The target is translation initiation factor IF-1 from Candidatus Mesenet.

Target sequence: MSKKGLIEIEGIVTAALPDANFKVKLSNGHELTVFLANRMRQSSQRKINISVGDRVLVEISTACSNIKDIKGRIVRRLKNVSENK

Starting binder sequence: SNSPLNARIPVNGETYPFKTIGQIRRMFDRFVRLYREGRYSESEREMLRKIRVFRFVLRFLEQ

Modelled complex:
């Protein structure tokens, strides 16, 4: 229970970058570069499409030594709860 | 800002859920206050770790 120092934060994808990297904006306006978790990349039978505007769950390590170099990891896509636009 | 933030912060084997950065800041301020007053049931090391982790998270979210 005390072994995983991984915070989970929701964000919205703002850009797609090469090599399955993305920019994700958190609700505080902070934007960070994230990458798709390996198991999401290896799900060949079920396509996992991350698009601009998607809500995602991002995982970030609290053991990171430099706040400015933090990279998050997308671990799942979240469903939007907005009923209409 | 008080924009919705769904965050989960693990420390000392517990995970703290928060909806806003303000909630995280209030919890951090509470931990600091309780530590200064000696009003906590955890070990001193565990209390200081909570303060350190929450300070890190606040600095990350507020940069």
């Amino acid at each position: 229970m005390s072994k995983k120092g991984l915070i989970e934060i929701e964000g919205i994808v703002t850009a797609a970058l090469p090599d399955a990297n993305f920019k994700v904006k958190l609700s505080n306006g902070h934007e960070l570069t994230v990458f798709l978790a390996n198991r999401m990349r290896q799900s060949s039978q079920r396509k996992i499409n991350i698009s601009v505007g998607d809500r995602v769950l991002v995982e970030i390590s609290t053991a990171c030594s430099n706040i400015k170099d933090i990279k998050g990891r997308i671990v799942r896509r979240l469903k939007n709860v907005s009923e209409n636009k | 800002s008080n924009s919705p933030l769904n965050a989960r912060i693990p420390v000392n084997g517990e995970t703290y859920p928060f909806k806003t950065i303000g909630q995280i800041r209030r919890m951090f301020d509470r931990f600091v206050r309780l530590y200064r007053e000696g009003r906590y049931s955890e070990s001193e090391r565990e209390m200081l770790r909570k303060i350190r982790v929450f300070r890190f998270v606040l600095r990350f979210l507020e940069q």

Every structure and binding outcome described here is a computed prediction, not a measurement.

What does L5E+R8Y do to the starting binder, our first parent? The mutant ranks lower. In the parent, loop residue Leu5 grazes target Ile9 and Ser27, while strand residue Arg8 pairs backbones with target Glu8 and forms a salt bridge to it. Tyrosine cannot keep that bridge, but the mutant has no reliable pose, and either mutation could be responsible.

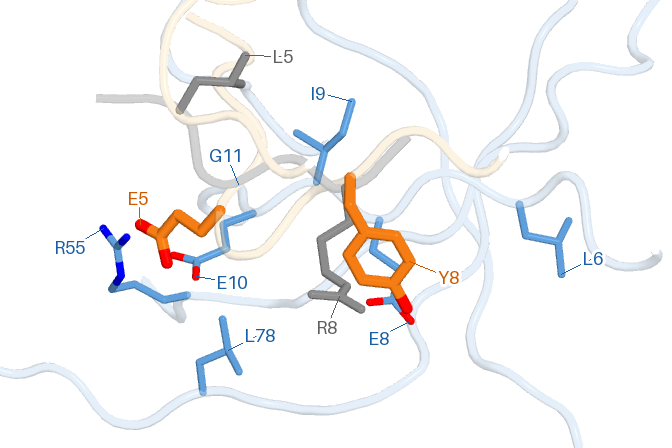
L5E+R8Y laid onto the parent's pose, with old side chains gray, new ones orange and target residues, including Glu8, Ile9 and Glu10, blue. The close-ups each come from a single predicted structure, whose polar contacts are dashed; only those that persist from model to model count as bonds in the text.

How does S3G+I21E fare? Predicted binding is reduced. The parent's Ser3, in the opening loop, only brushes target Ser27, and Ile21 in its first helix rests against target Asn28. A looser loop or a charge replacing a hydrophobic group might explain the loss, though the mutant cannot be placed with confidence.

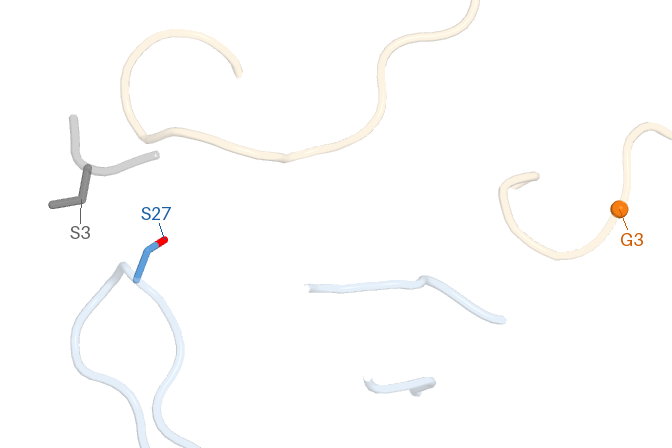
S3G laid onto the parent's pose, beside target Ser27.

What about L5Q alone? It is predicted to destabilize the complex, and no dependable pose emerges. Binder Leu5 touches the target only lightly, so its contacts explain little, but the position may prefer a nonpolar side chain.

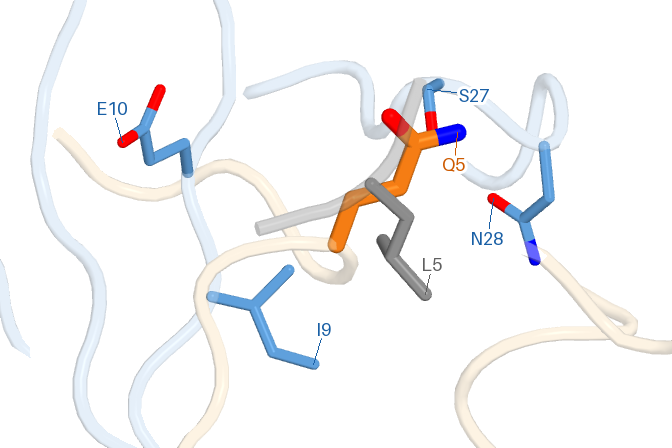
L5Q laid onto the parent's pose, near target Ile9, Glu10, Ser27 and Asn28.

What follows from A7L+E44R, in the strand and second helix? This mutant ranks higher and becomes the parent. Binder Ala7 scarcely reaches target Glu8 and Ile9, whereas leucine packs against Ile9. Binder position 44 makes no lasting target contact with either charge, so the longer side chain at 7 is the likelier cause, though it is not tested alone. Elsewhere, binder Val53 gains contact with target Thr62, and contacts with target His30 rearrange.

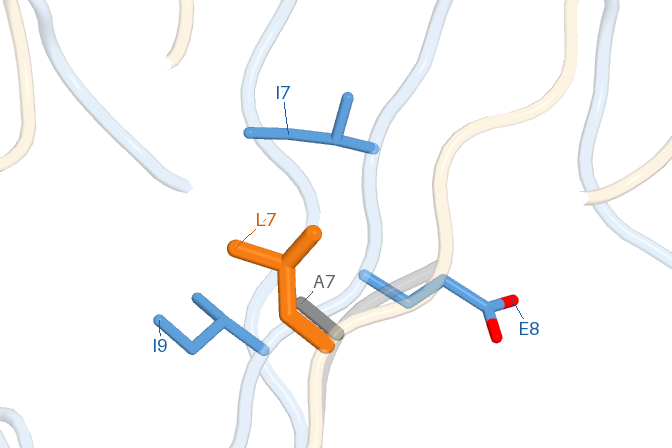
A7L beside target Ile7, Glu8 and Ile9.

How does the second helix respond to F56L? The mutant ranks lower. The parent's Phe56 lies against target Ser61, Thr62, Cys64, Ile67 and Ile70. Leucine is also hydrophobic but may cover this broad patch less well in this parent; without a reliable mutant pose, that remains an inference.

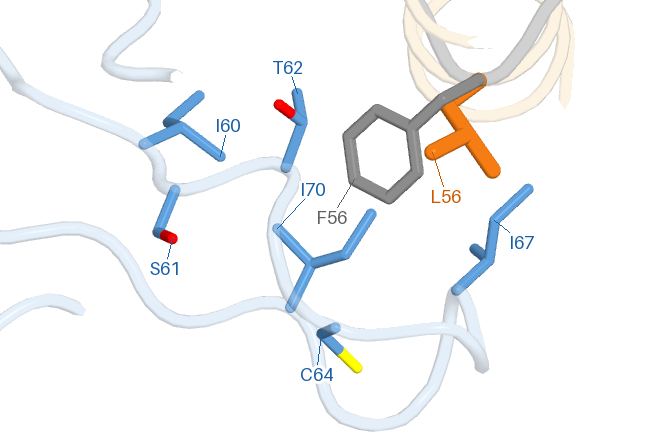
F56L among target residues including Thr62, Ile67 and Ile70.

And V57A, one residue along? Predicted binding is improved, and the mutation is carried forward. Both valine and alanine contact target Ile7, but binder Phe56 now reaches that residue too, while binder Val53 leaves target Thr62. The smaller side chain may let the helix settle closer to Ile7.

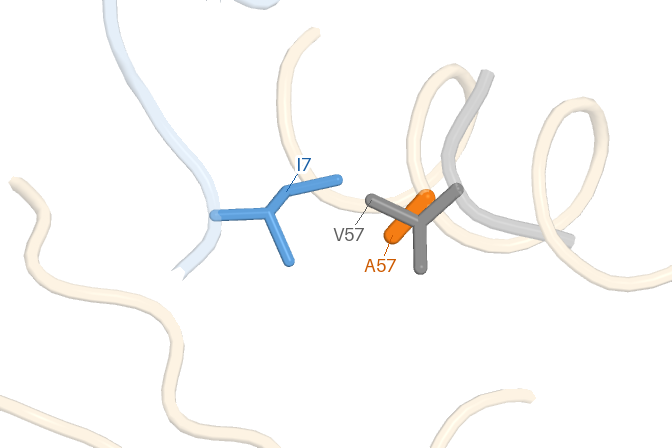
V57A next to target Ile7.

What happens with L7A+M47I? The pair is predicted to destabilize the complex. The parent's Leu7 spans target Ile7 and Ile9, and alanine keeps only Ile9. Binder position 47, in the second helix, has no consistent target contact before or after. This again suggests that reach matters at binder position 7, although M47I could contribute.

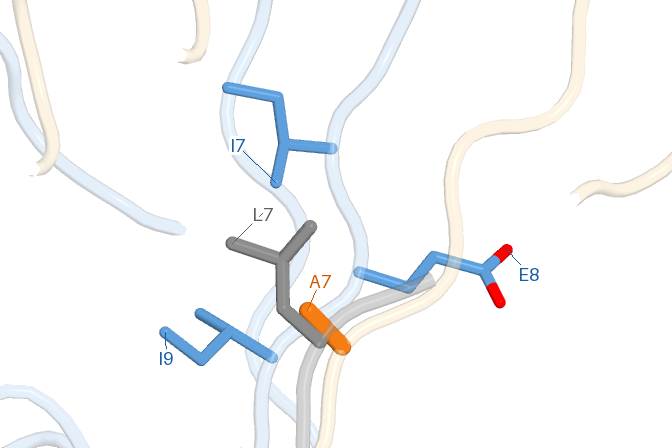
L7A beside target Ile7, Glu8 and Ile9.

Where does L5M rank? It comes out about level, so the parent stays. Binder Leu5 lies against target Ile9 and Asn28, while methionine meets Ser27 and Asn28, and binder Phe60 gains a backbone hydrogen bond to target His30. One nonpolar side chain seems able to stand in for another here.

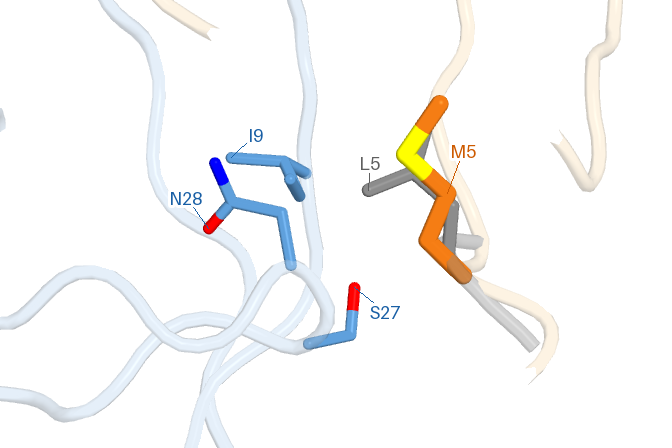
L5M near target Ile9, Ser27 and Asn28.

What is the effect of I9E+L61Y, in the strand and second helix? Predicted binding is greatly reduced. Binder Ile9 grazes target Leu6, and its replacement grazes Gly5; binder Tyr61 only skims target Asn28, where leucine was packed. The pose shifts and the strand pairing slips by two residues: binder Asn6 moves from target Glu10 to Glu8, and binder Arg8 from target Glu8 to Leu6. That slip plausibly explains the loss, but cannot be assigned to either mutation.

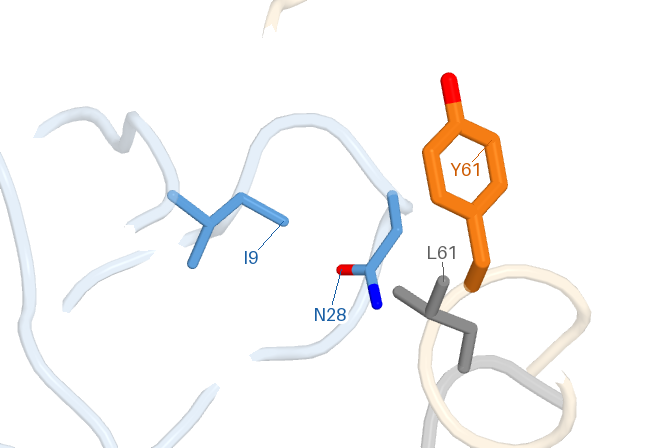
L61Y with target Ile9 and Asn28.

What does the branched side chain of L5I bring? Predicted binding is essentially unchanged, and the parent is retained. Isoleucine keeps the contact with target Asn28 and loses Ile9, while the binder backbone at positions 4 and 5 gains hydrogen bonds to target Ser27. These changes may offset each other.

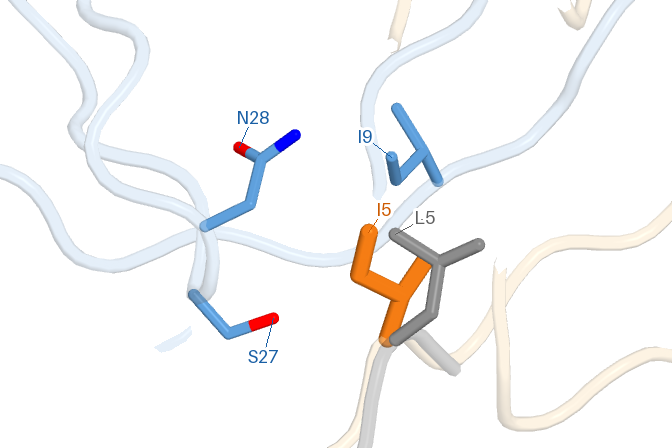
L5I near target Ile9, Ser27 and Asn28.

How does Q63F, at the binder's C-terminus, compare? It ranks about the same and is not kept. Glutamine leans on target His30, whereas phenylalanine lies against target Ile67 and Lys68, apparently an even trade.

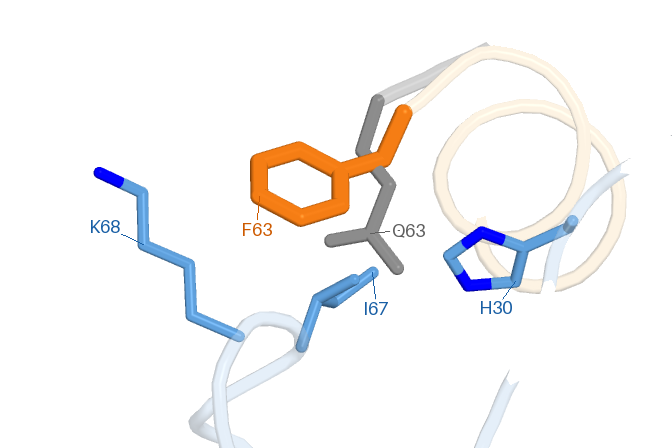
Q63F with target His30, Ile67 and Lys68.

What comes of A57I+Q63I? The mutant ranks far lower and has no trustworthy pose. In the parent, Ala57 contacts target Ile7 and Gln63 contacts target His30. Since alanine outranks valine at 57, crowding by the still larger isoleucine is a reasonable guess, although Q63I may share the blame.

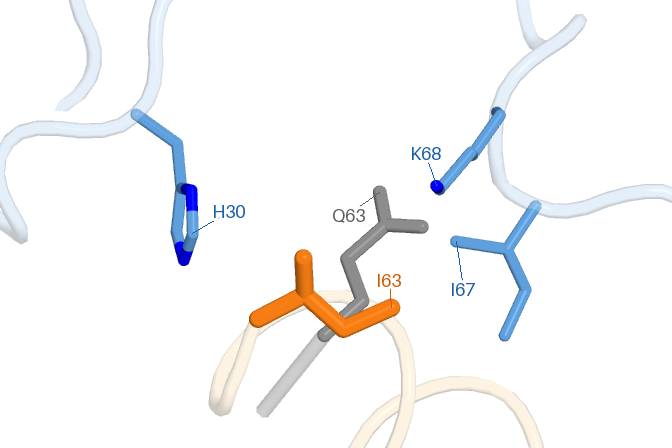
Q63I with target His30, Ile67 and Lys68.

What does P10I+R49N do in the strand and second helix? It is predicted to stabilize the complex, and this mutant becomes the parent. Binder Pro10 packs against target Leu6 but has no backbone NH to donate. Isoleucine has one, forms a backbone hydrogen bond with Leu6, and packs against both Leu6 and Glu8 of the target. Binder Asn49 hydrogen-bonds to the backbone of target Lys4, which arginine hardly reached, and binder Arg52 and Val53 gain contacts with target Thr62. Either mutation, or both, could supply the gain.

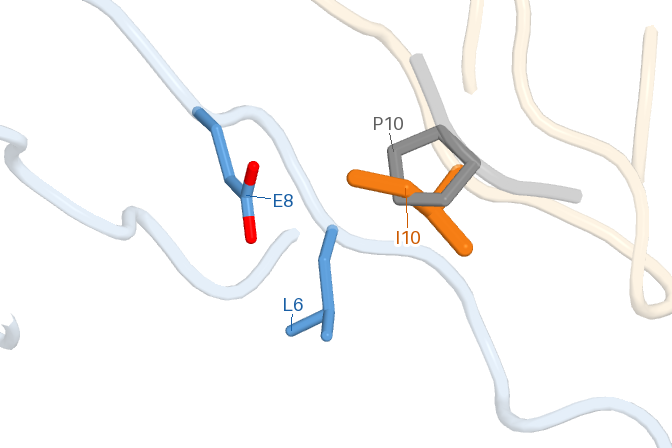
P10I beside target Leu6 and Glu8.

How does N12T+F60N turn out? Predicted binding is reduced. Binder Phe60, in the second helix, nestles among target Leu26, Leu32, Ile60 and Ile70, while the small, polar asparagine merely brushes His30 and Ile70. Binder Leu61 also loses target Asn28. Loop position 12 gives up only a faint contact with target Lys3, so lost hydrophobic packing at 60 is the more probable cause.

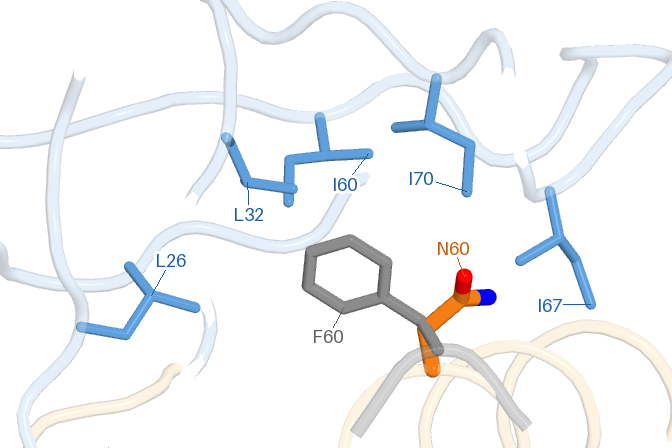
F60N among target Leu26, Leu32, Ile60, Ile67 and Ile70.

What about L7E+F56V? Predicted binding is about unchanged, and the parent stays. Binder Glu7 loses target Ile7 but still reaches Ile9, and hydrogen-bonds to target Ser27 and the Glu10 backbone. Binder Val56 keeps target Thr62 and gives up Ile7, Ile67 and Ile70. Binder Asn6 also trades its backbone pairing with target Glu10 for a hydrogen bond to Arg76. New polar contacts may compensate for lost packing, but the two mutations' effects cannot be separated.

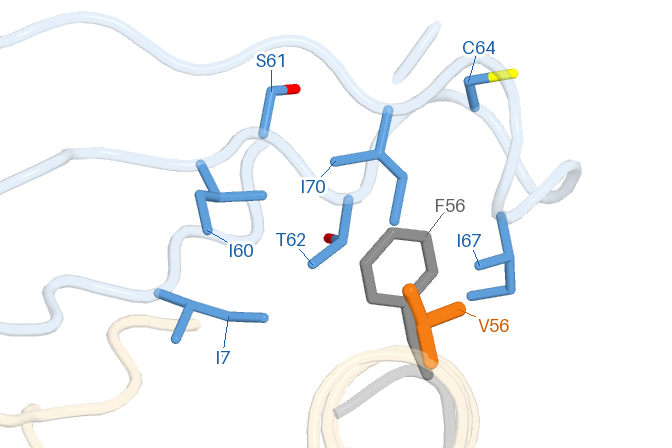
F56V with target residues including Ile7, Thr62, Ile67 and Ile70.

Where does P4Y, in the opening loop, land? It ranks alongside the parent and is left behind. Proline and tyrosine both just graze target Ser27, so the aromatic ring seems to find little to engage.

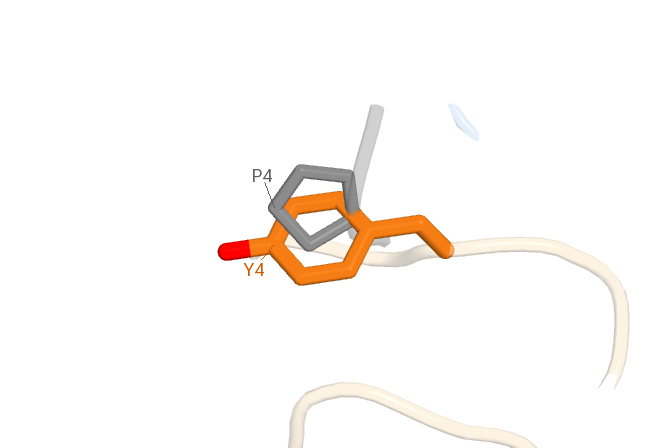
P4Y, with no target residue close enough to be drawn.

What results from I10L+N12Y? The ranking hardly moves, and neither mutation is kept. Binder Leu10 preserves the backbone bond to target Leu6, but packs only against Glu8. Binder Tyr12 turns a faint contact with target Lys3 into packing and a backbone hydrogen bond, while binder Asn6 loses a hydrogen bond to target Glu10. The longer pairing brings no evident net benefit.

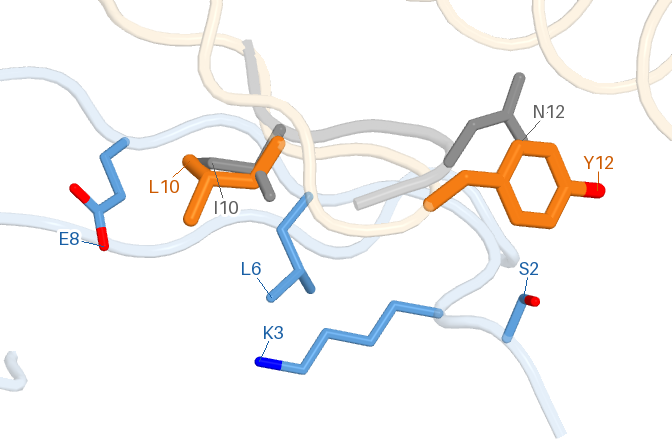
I10L+N12Y beside target Ser2, Lys3, Leu6 and Glu8.

And how does P4S fare? Predicted binding is effectively unchanged, so the parent stands. Serine, like proline, only brushes target Ser27, and binder Asn6 loses a hydrogen bond to target Glu10 at no apparent cost.

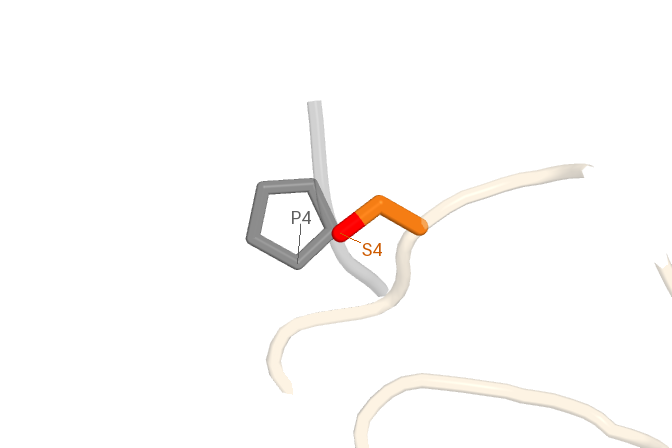
P4S, with no target residue near enough to show.

The best design overall is the parent carrying A7L+P10I+E44R+R49N+V57A. It ranks far higher than the starting binder, and its interface is predicted with confidence.

Final binder sequence: SNSPLNLRIIVNGETYPFKTIGQIRRMFDRFVRLYREGRYSESRREMLNKIRVFRFALRFLEQ

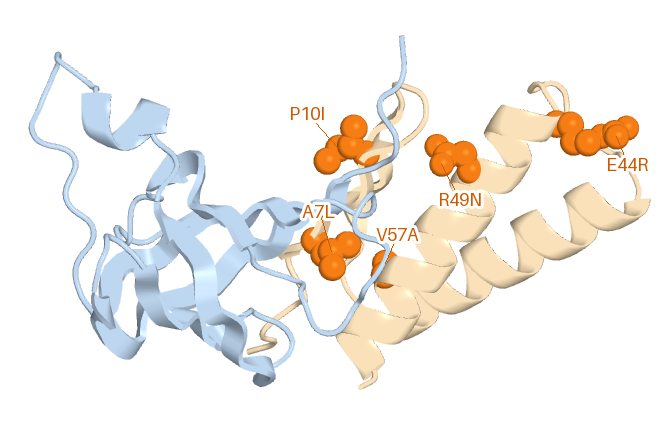
The final complex, with the target pale blue, the binder pale orange and side chains that differ from the start as orange spheres.

Against this target, the predictions favor a paired strand beside a closely packed helix. Binder Asn6, Arg8 and Ile10 bond to the backbones of target Glu10, Glu8 and Leu6, with Arg8 adding a salt bridge. Binder position 10 appears to suit isoleucine or leucine, which offer the backbone NH that proline lacks. Position 7 seems to need more reach than alanine toward target Ile9, and position 5 a nonpolar side chain such as leucine, methionine or isoleucine.

On the binder's helix, the predictions favor a small alanine at 57 against target Ile7, and a large hydrophobic residue at 60 among target Leu26, Leu32, Ile60 and Ile70. Phenylalanine is the safest choice at 56, with valine tolerated in its one test alongside L7E. Binder Asn49 and Arg52 add hydrogen bonds to the target backbone, while position 4 accepts varied side chains. The mutations to avoid are L5Q and F56L and, on the less certain evidence of double mutants, bulk at 57, a small polar residue at 60, and combinations such as I9E+L61Y that shift the strand's register.